The target is a DUF2283 domain-containing protein from Archaea.

Target sequence: MPNFNFSYDKENDDLFLFKPKASSKGSIELGNIILDFNTKKEFVGMQVMDASKFLCDLVKGSASEIRNILNNLTSCKIDTKVRGNLLIIQFLLIANKKEIAPIITMPHIIESSPALAYA

Starting nanobody (VHH) sequence, numbered sequentially rather than by an antibody scheme: EVQLVESGGGLVQPGGSLRLSCAASGFTFSDRFMSWVRQAPGKGLEWIGRISFKGHTFYNPSLKSLVTISRDNSKNTLYLQMNSLRAEDTATYYCATSRGSNLPPGDYDYWGQGTTVTVSS

Co-folded model of the target and the binder:
């Protein structure tokens, strides 16, 4: 799984994840998530707003346990897969001795999104 | 023609507040990230923050207690509210736009010409 850089704003509970040396050329904003893509429509970054609350719906743990992990992140790995009409985003968030591995699945609307149309 | 025009700069006393505007035209404002960047005299560019299509903000941690970014998509206008200003906030303030969240290394599509804020007694 590719390594991503990370930044967590604990005051606002905002998690920012981005692929090293990549440029975002388009985004999709879905609820509490902003997804970033390059000109080849490959995933290069993500922002998760209300991150501890959002992630506690995806993995076992309280929001406070998740917040502690996010405050102490040491590694972030993200991989994406397309299976049929679905985009699958798999995370590995590591905080020293603890880790969570949330999975987000959504319709693969990336090819048809006007926000990713480059002209 | 794409245009970004900042306004609202000027002289302000230490401890004061100021609201900057950035009027946008020539592109679909509502599908762009908007960012504020400043440059103090003789210094490099300093990123202030950005705002998403739906109004979600992300700030430079060193500045987030001093600034608030907002947008009005119906008026194609971006705003920067600054509070508790100090001499070190003296700078030219630029708005910029991107299609993505402008992850490092970010590429802004267009820049305004800037508006100057001077914080002095």

All structures and effects on binding described here are computational predictions, not laboratory measurements.

The first design applies H56→F to the starting nanobody, which serves as the baseline. H56, in CDR2, rests against target M49. With this replacement, predicted affinity holds roughly steady. The variant cannot be placed reliably on the target, so it is unclear whether phenylalanine takes over the packing role of the histidine ring. H56 is retained.

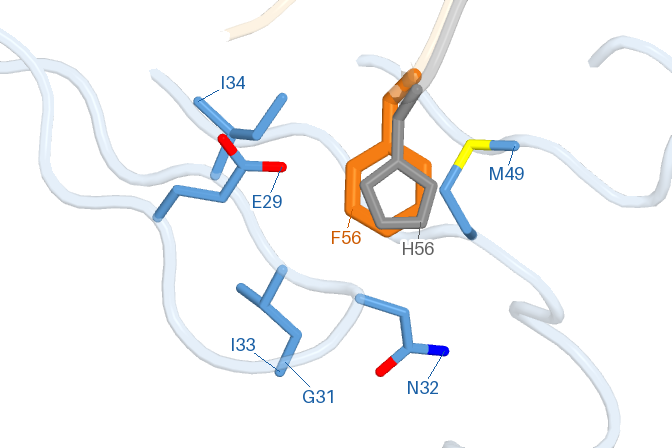
H56→F is shown with the old side chain in gray, the new one in orange and target residues, including E29, I34 and M49, in blue. Here and below, any dashes link polar atoms that lie close in one sampled model; the text counts only contacts that most of the models share.

R99→I alters a CDR3 residue that pairs backbone to backbone with target S27 and hydrogen-bonds to the main chain of target A115 and A117. Were the binder to take on this replacement, the expected result would be a loss of binding. No dependable pose emerges. A branched, nonpolar side chain may be poorly suited to a site beside polar backbone groups.

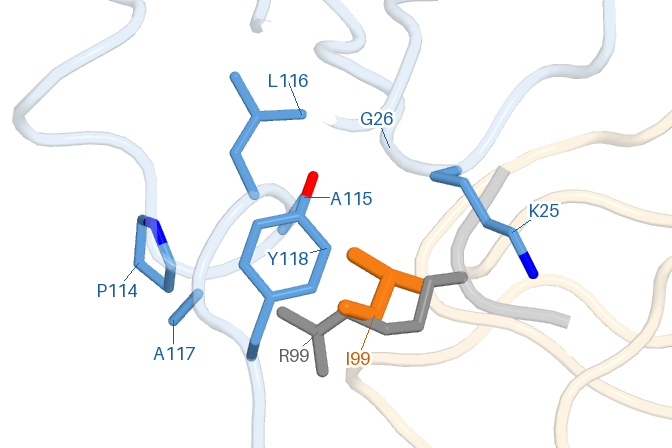
R99→I is shown with target K25, G26, A115 and A117.

R50→N shortens a CDR2 side chain that lies against target F16. Predicted affinity following this replacement turns out lower, and the binding geometry is uncertain. Arginine offers a long aliphatic stem and a flat cationic tip, both good partners for an aromatic ring, and asparagine probably cannot stand in for them.

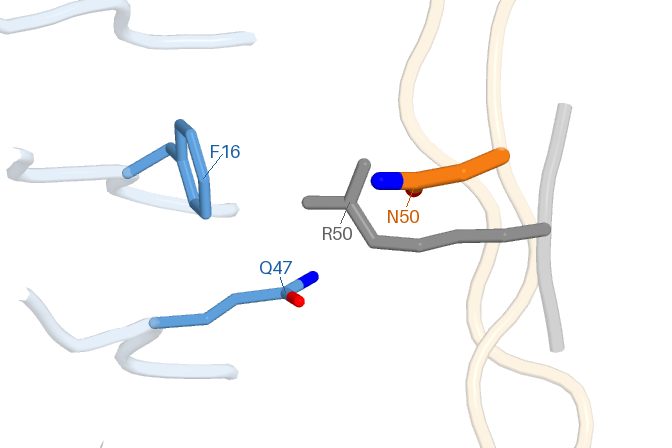
R50→N is shown with target F16 and Q47.

R99→E reverses the charge of the CDR3 residue bonded to target S27, A115 and A117. The variant's computed affinity approximately matches the baseline, which stays as it is. Although the new contacts are unresolved, the result suggests that positive charge is dispensable here. The backbone pairing with target S27 would not, in principle, require it.

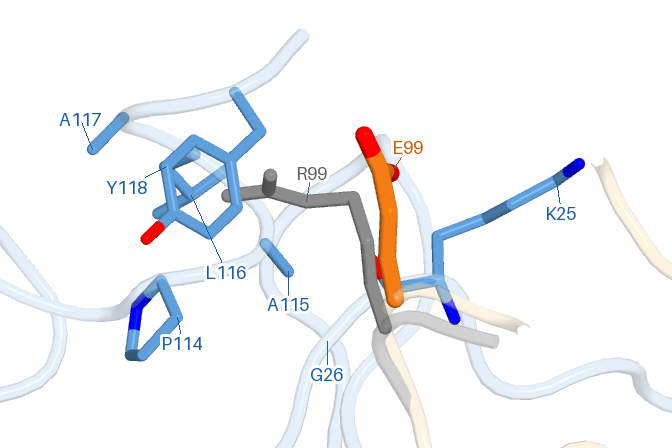
R99→E appears beside target K25, G26 and the stretch from P114 to Y118.

R50→Q puts a neutral amide in place of the CDR2 arginine that meets target F16. Binding drops, according to the model, and no trustworthy arrangement of the complex is obtained. Glutamine is longer than asparagine yet also falls short, which points to a need for arginine's full reach, its charge or both.

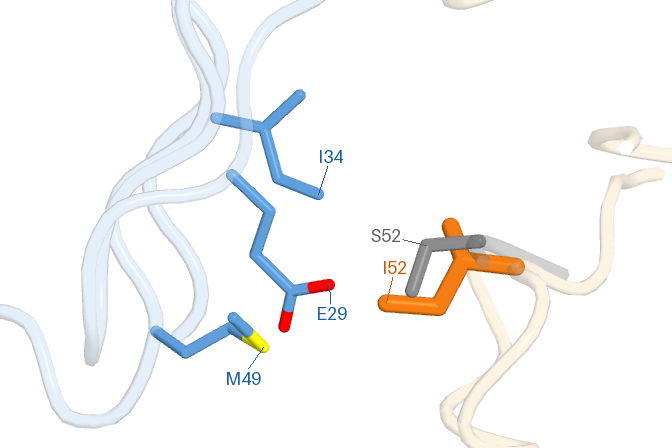
R50→Q appears beside target F16 and Q47.

S52→I replaces a small CDR2 residue that hydrogen-bonds to target E29. The predicted affinity conferred by isoleucine trails that of the baseline. Its placement is uncertain, but it has no hydroxyl to offer the carboxylate, and its nonpolar bulk is probably unwelcome beside a charged group.

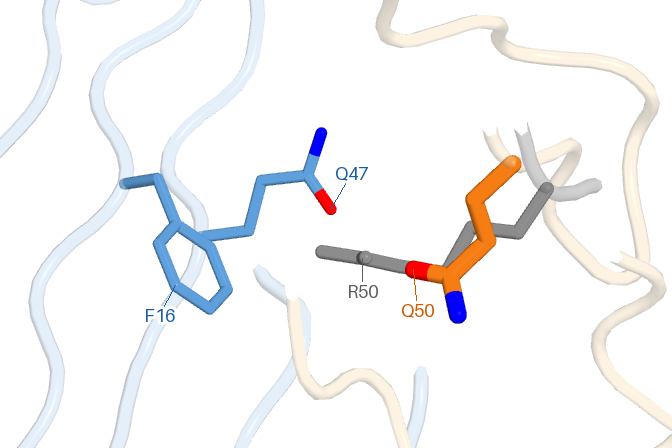
S52→I is drawn with target E29, I34 and M49.

S52→Y exchanges the same serine, the partner of target E29, for an aromatic residue. When the binder is modified in this way, its modelled affinity falls. The complex is too poorly defined to assign contacts. Tyrosine keeps a hydroxyl but carries it much farther from the backbone, so size and geometry appear to matter at this position.

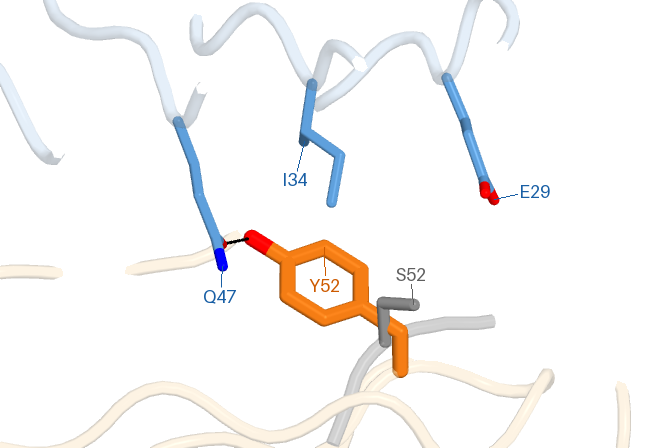
S52→Y is drawn with target E29, I34 and Q47.

R99→Q removes the charge from the CDR3 residue that engages the backbone of target S27, A115 and A117. Were the binder to adopt it, predicted binding would be essentially unchanged, and the baseline keeps R99. No reliable pose is available. With glutamine and glutamate tolerated and isoleucine disfavored, the position seems to prefer a flexible polar side chain of any charge.

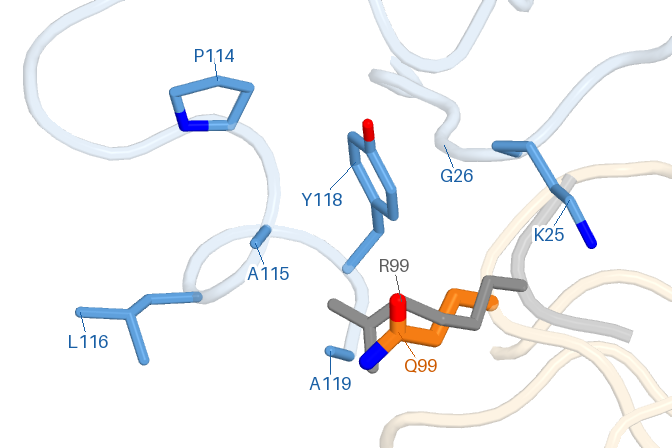
R99→Q is shown among target K25, G26, A115 and Y118.

L103→H changes a CDR3 leucine that sits against target F16, F18, D36 and G45. Predicted affinity turns out far higher, and this design becomes the baseline. H103 itself holds no persistent contact with the target. Elsewhere, the backbone of binder T57 gains a hydrogen bond to target Q47, while binder R99 and S101 settle against target K25 and F16, respectively. The benefit may therefore be indirect: removing a nonpolar side chain from beside target D36 could let both CDR2 and CDR3 seat better.

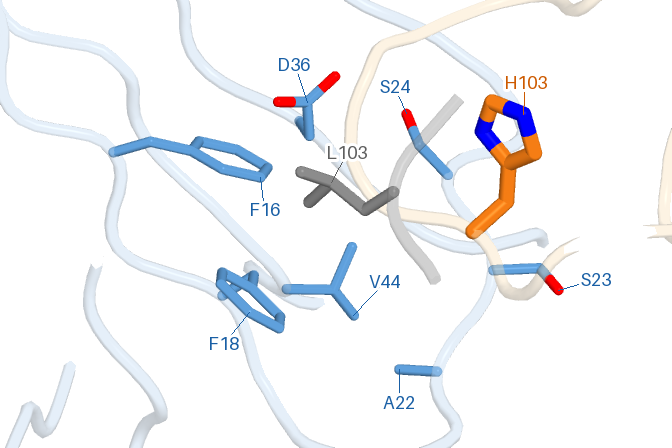
L103→H is shown among target F16, F18, S24 and D36.

F58→Y adds a hydroxyl to a CDR2 ring that, in the new baseline, nestles among target S7, D14, F16 and Q47. The variant's computed affinity is greatly decreased. Y58 keeps only the contact with target F16, suggesting that the hydroxyl dislodges the ring from a closely fitting site.

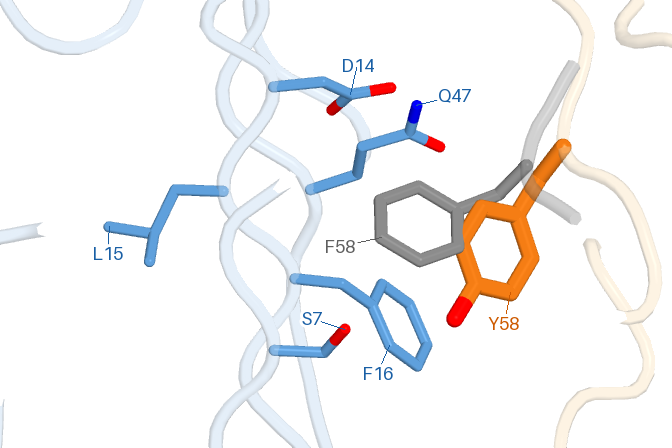
F58→Y is drawn with target S7, D14, F16 and Q47.

H103→N places a smaller polar residue at a CDR3 position with no lasting target contact. Binding drops in the model. N103 only grazes target F16 and F18. Polarity alone thus seems insufficient to account for histidine's advantage, and the shape of its ring may contribute, although the contacts do not settle the matter.

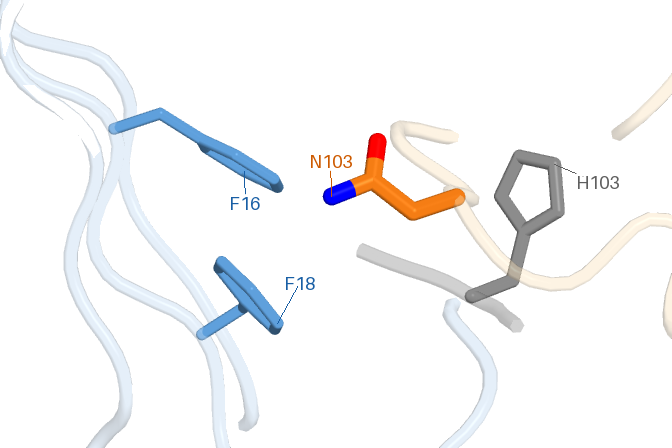
H103→N is shown with target F16 and F18, the old binder laid onto the new pose.

P104→T replaces a CDR3 proline that touches target F18 in the starting nanobody but has no stable partner in the baseline. The predicted affinity conferred by threonine exceeds that of the baseline, which now becomes L103→H + P104→T. T104 likewise makes no consistent contact. Binder N102 now lies against target S24, and binder D107 trades its salt bridge with target K25 for contact with target S23. Releasing proline's backbone constraint plausibly lets CDR3 fit this target loop more closely.

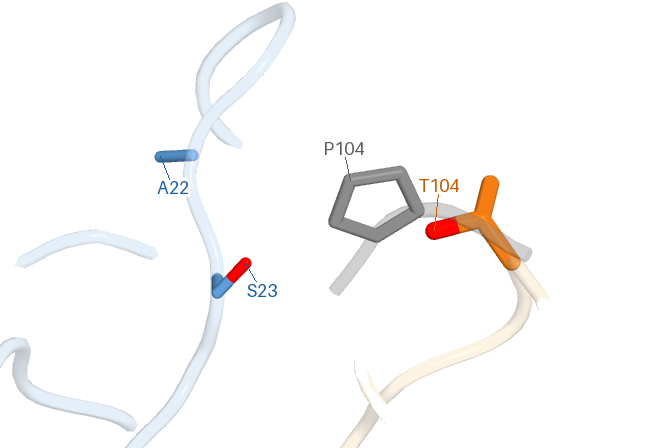
P104→T appears beside target A22 and S23.

D107→N neutralizes the CDR3 aspartate that now touches and hydrogen-bonds to target S23. With the binder so modified, its predicted affinity falls sharply. N107 merely brushes target A22 and S23, and binder N102 loses its packing against target S24, although binder H103 gains contact with target F16. The carboxylate, a stronger hydrogen-bond acceptor than the amide, probably helps hold this part of CDR3 in place.

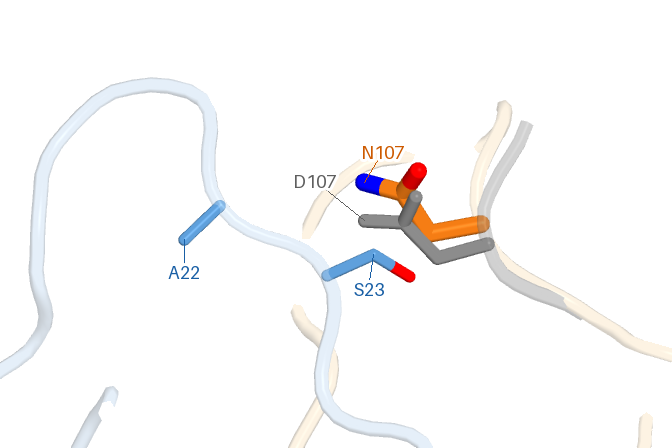
D107→N is shown with target A22 and S23.

S52→K introduces a positive charge at the CDR2 position that hydrogen-bonds to target E29. Were the binder to take on lysine, the expected result would be a large loss of binding. The model finds no convincing pose, despite the possibility of a salt bridge. Together with isoleucine and tyrosine, lysine suggests that there is room here only for a small side chain.

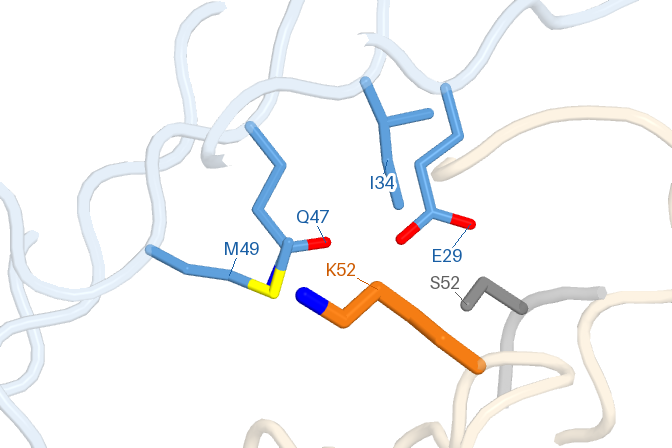
S52→K is drawn with target E29, I34, Q47 and M49.

G100→P alters a CDR3 glycine in light contact with target S24, S27 and D36. Computed affinity following this replacement turns out far lower, with no well-defined binding mode. Proline restricts the backbone and removes its amide hydrogen, which may distort the flanking binder residues R99 and S101, both hydrogen-bonded to the target.

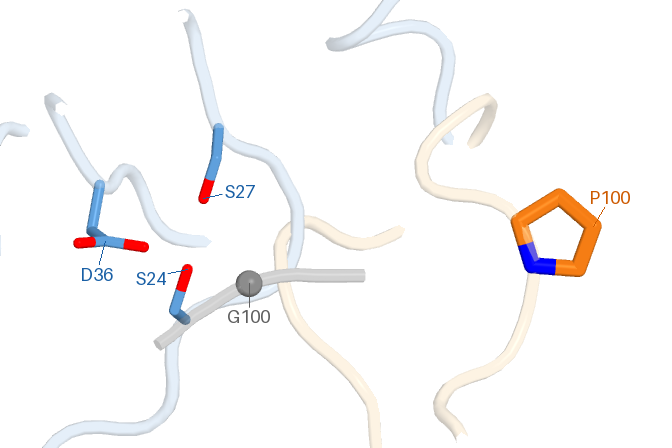
G100→P is shown with target S24, S27 and D36, the variant laid onto the earlier design's pose.

N102→R lengthens a CDR3 residue that rests on target S24 and hydrogen-bonds to its backbone. The variant's predicted affinity is much decreased relative to the baseline. Where the arginine lies is unresolved. It may overshoot a backbone group that a short amide can just reach, and its charge may be unfavorable near target K19.

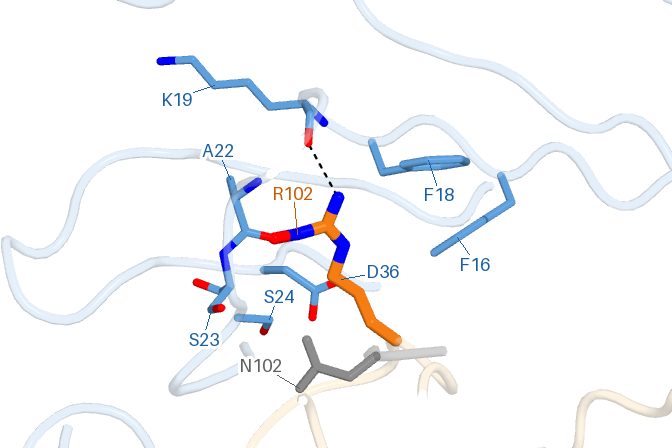
N102→R appears among target F18, K19, S23, S24 and D36.

F58→Y is applied again, now with T104 present, to the CDR2 ring seated among target S7, D14, F16 and Q47. Binding drops steeply, according to the model. Y58 hydrogen-bonds to the side chain and backbone of target S7 and still contacts the other three residues. However, binder T57 loses its bond to target Q47, and binder N102 its packing against target S24. Accommodating the hydroxyl apparently shifts the binder at a cost that the new bonds do not repay.

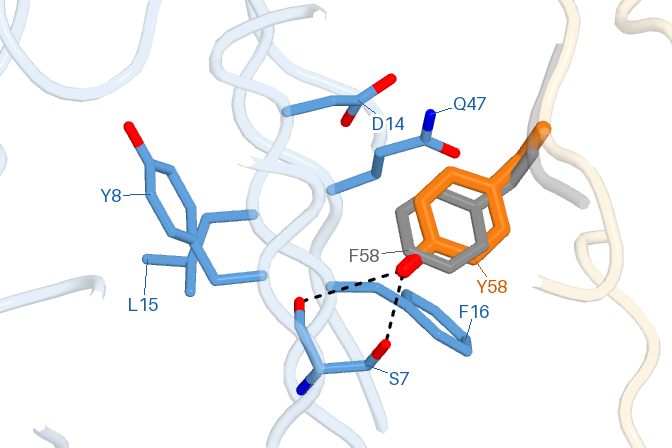
F58→Y is shown among target S7, Y8, D14, F16 and Q47.

N102→K substitutes a flexible amine for the CDR3 amide bonded to the backbone of target S24. The predicted affinity conferred by lysine trails far behind that of the baseline, and its contacts cannot be assigned with confidence. The agreement with arginine suggests that long, cationic side chains do not suit this site, though length and charge cannot be separated.

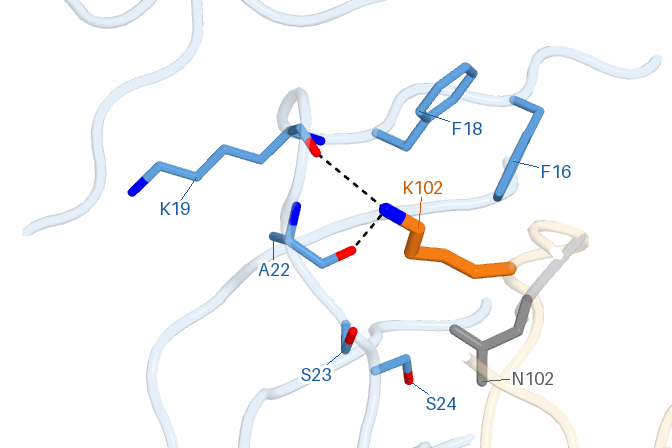
N102→K is drawn with target F18, K19, S23 and S24.

The highest-ranked design overall is L103→H + P104→T. It is predicted to bind far better than the starting nanobody, and its interface is modelled with moderate confidence.

Its sequence is: EVQLVESGGGLVQPGGSLRLSCAASGFTFSDRFMSWVRQAPGKGLEWIGRISFKGHTFYNPSLKSLVTISRDNSKNTLYLQMNSLRAEDTATYYCATSRGSNHTPGDYDYWGQGTTVTVSS

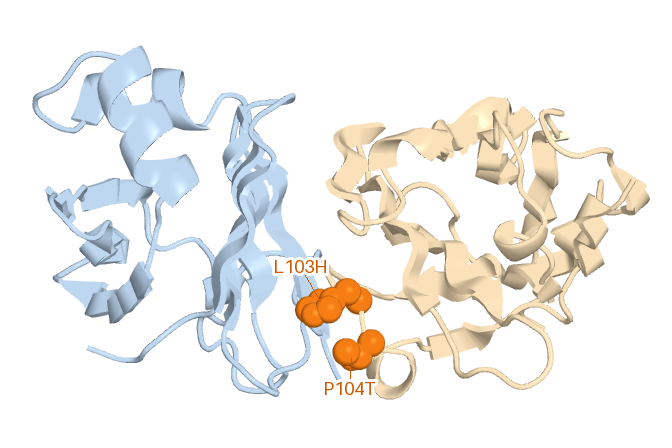
The whole final complex is shown with the target in pale blue, the binder in pale orange and the side chains from L103→H + P104→T as orange spheres.

The predictions favor a binder that covers the target's strands with closely fitted side chains. In CDR2, this means phenylalanine at 58 against target S7, D14, F16 and Q47, arginine at 50 reaching target F16 and Q47, and a small hydrogen-bond donor at 52 for target E29. Position 56, beside target M49, tolerates histidine or phenylalanine. Binder F33 and F53 against target S27, K54 against target E29, and framework K64 paired with target D9 and E11 also form part of the modelled interface, but no replacement tests them.

In CDR3, the predictions favor a flexible polar residue at 99, whose backbone pairs with target S27, and glycine at 100, next to the bonds from binder S101 to target D36. They also favor asparagine at 102 for target S24 and aspartate at 107 for target S23. Histidine at 103, which meets target F18 in the final complex, and threonine at 104 appear to help mainly by improving how other residues sit. The replacements to avoid are bulky residues at 52, shorter neutral amides at 50, tyrosine at 58, isoleucine at 99, proline at 100 or 104, long cationic side chains at 102, and asparagine at 103 or 107.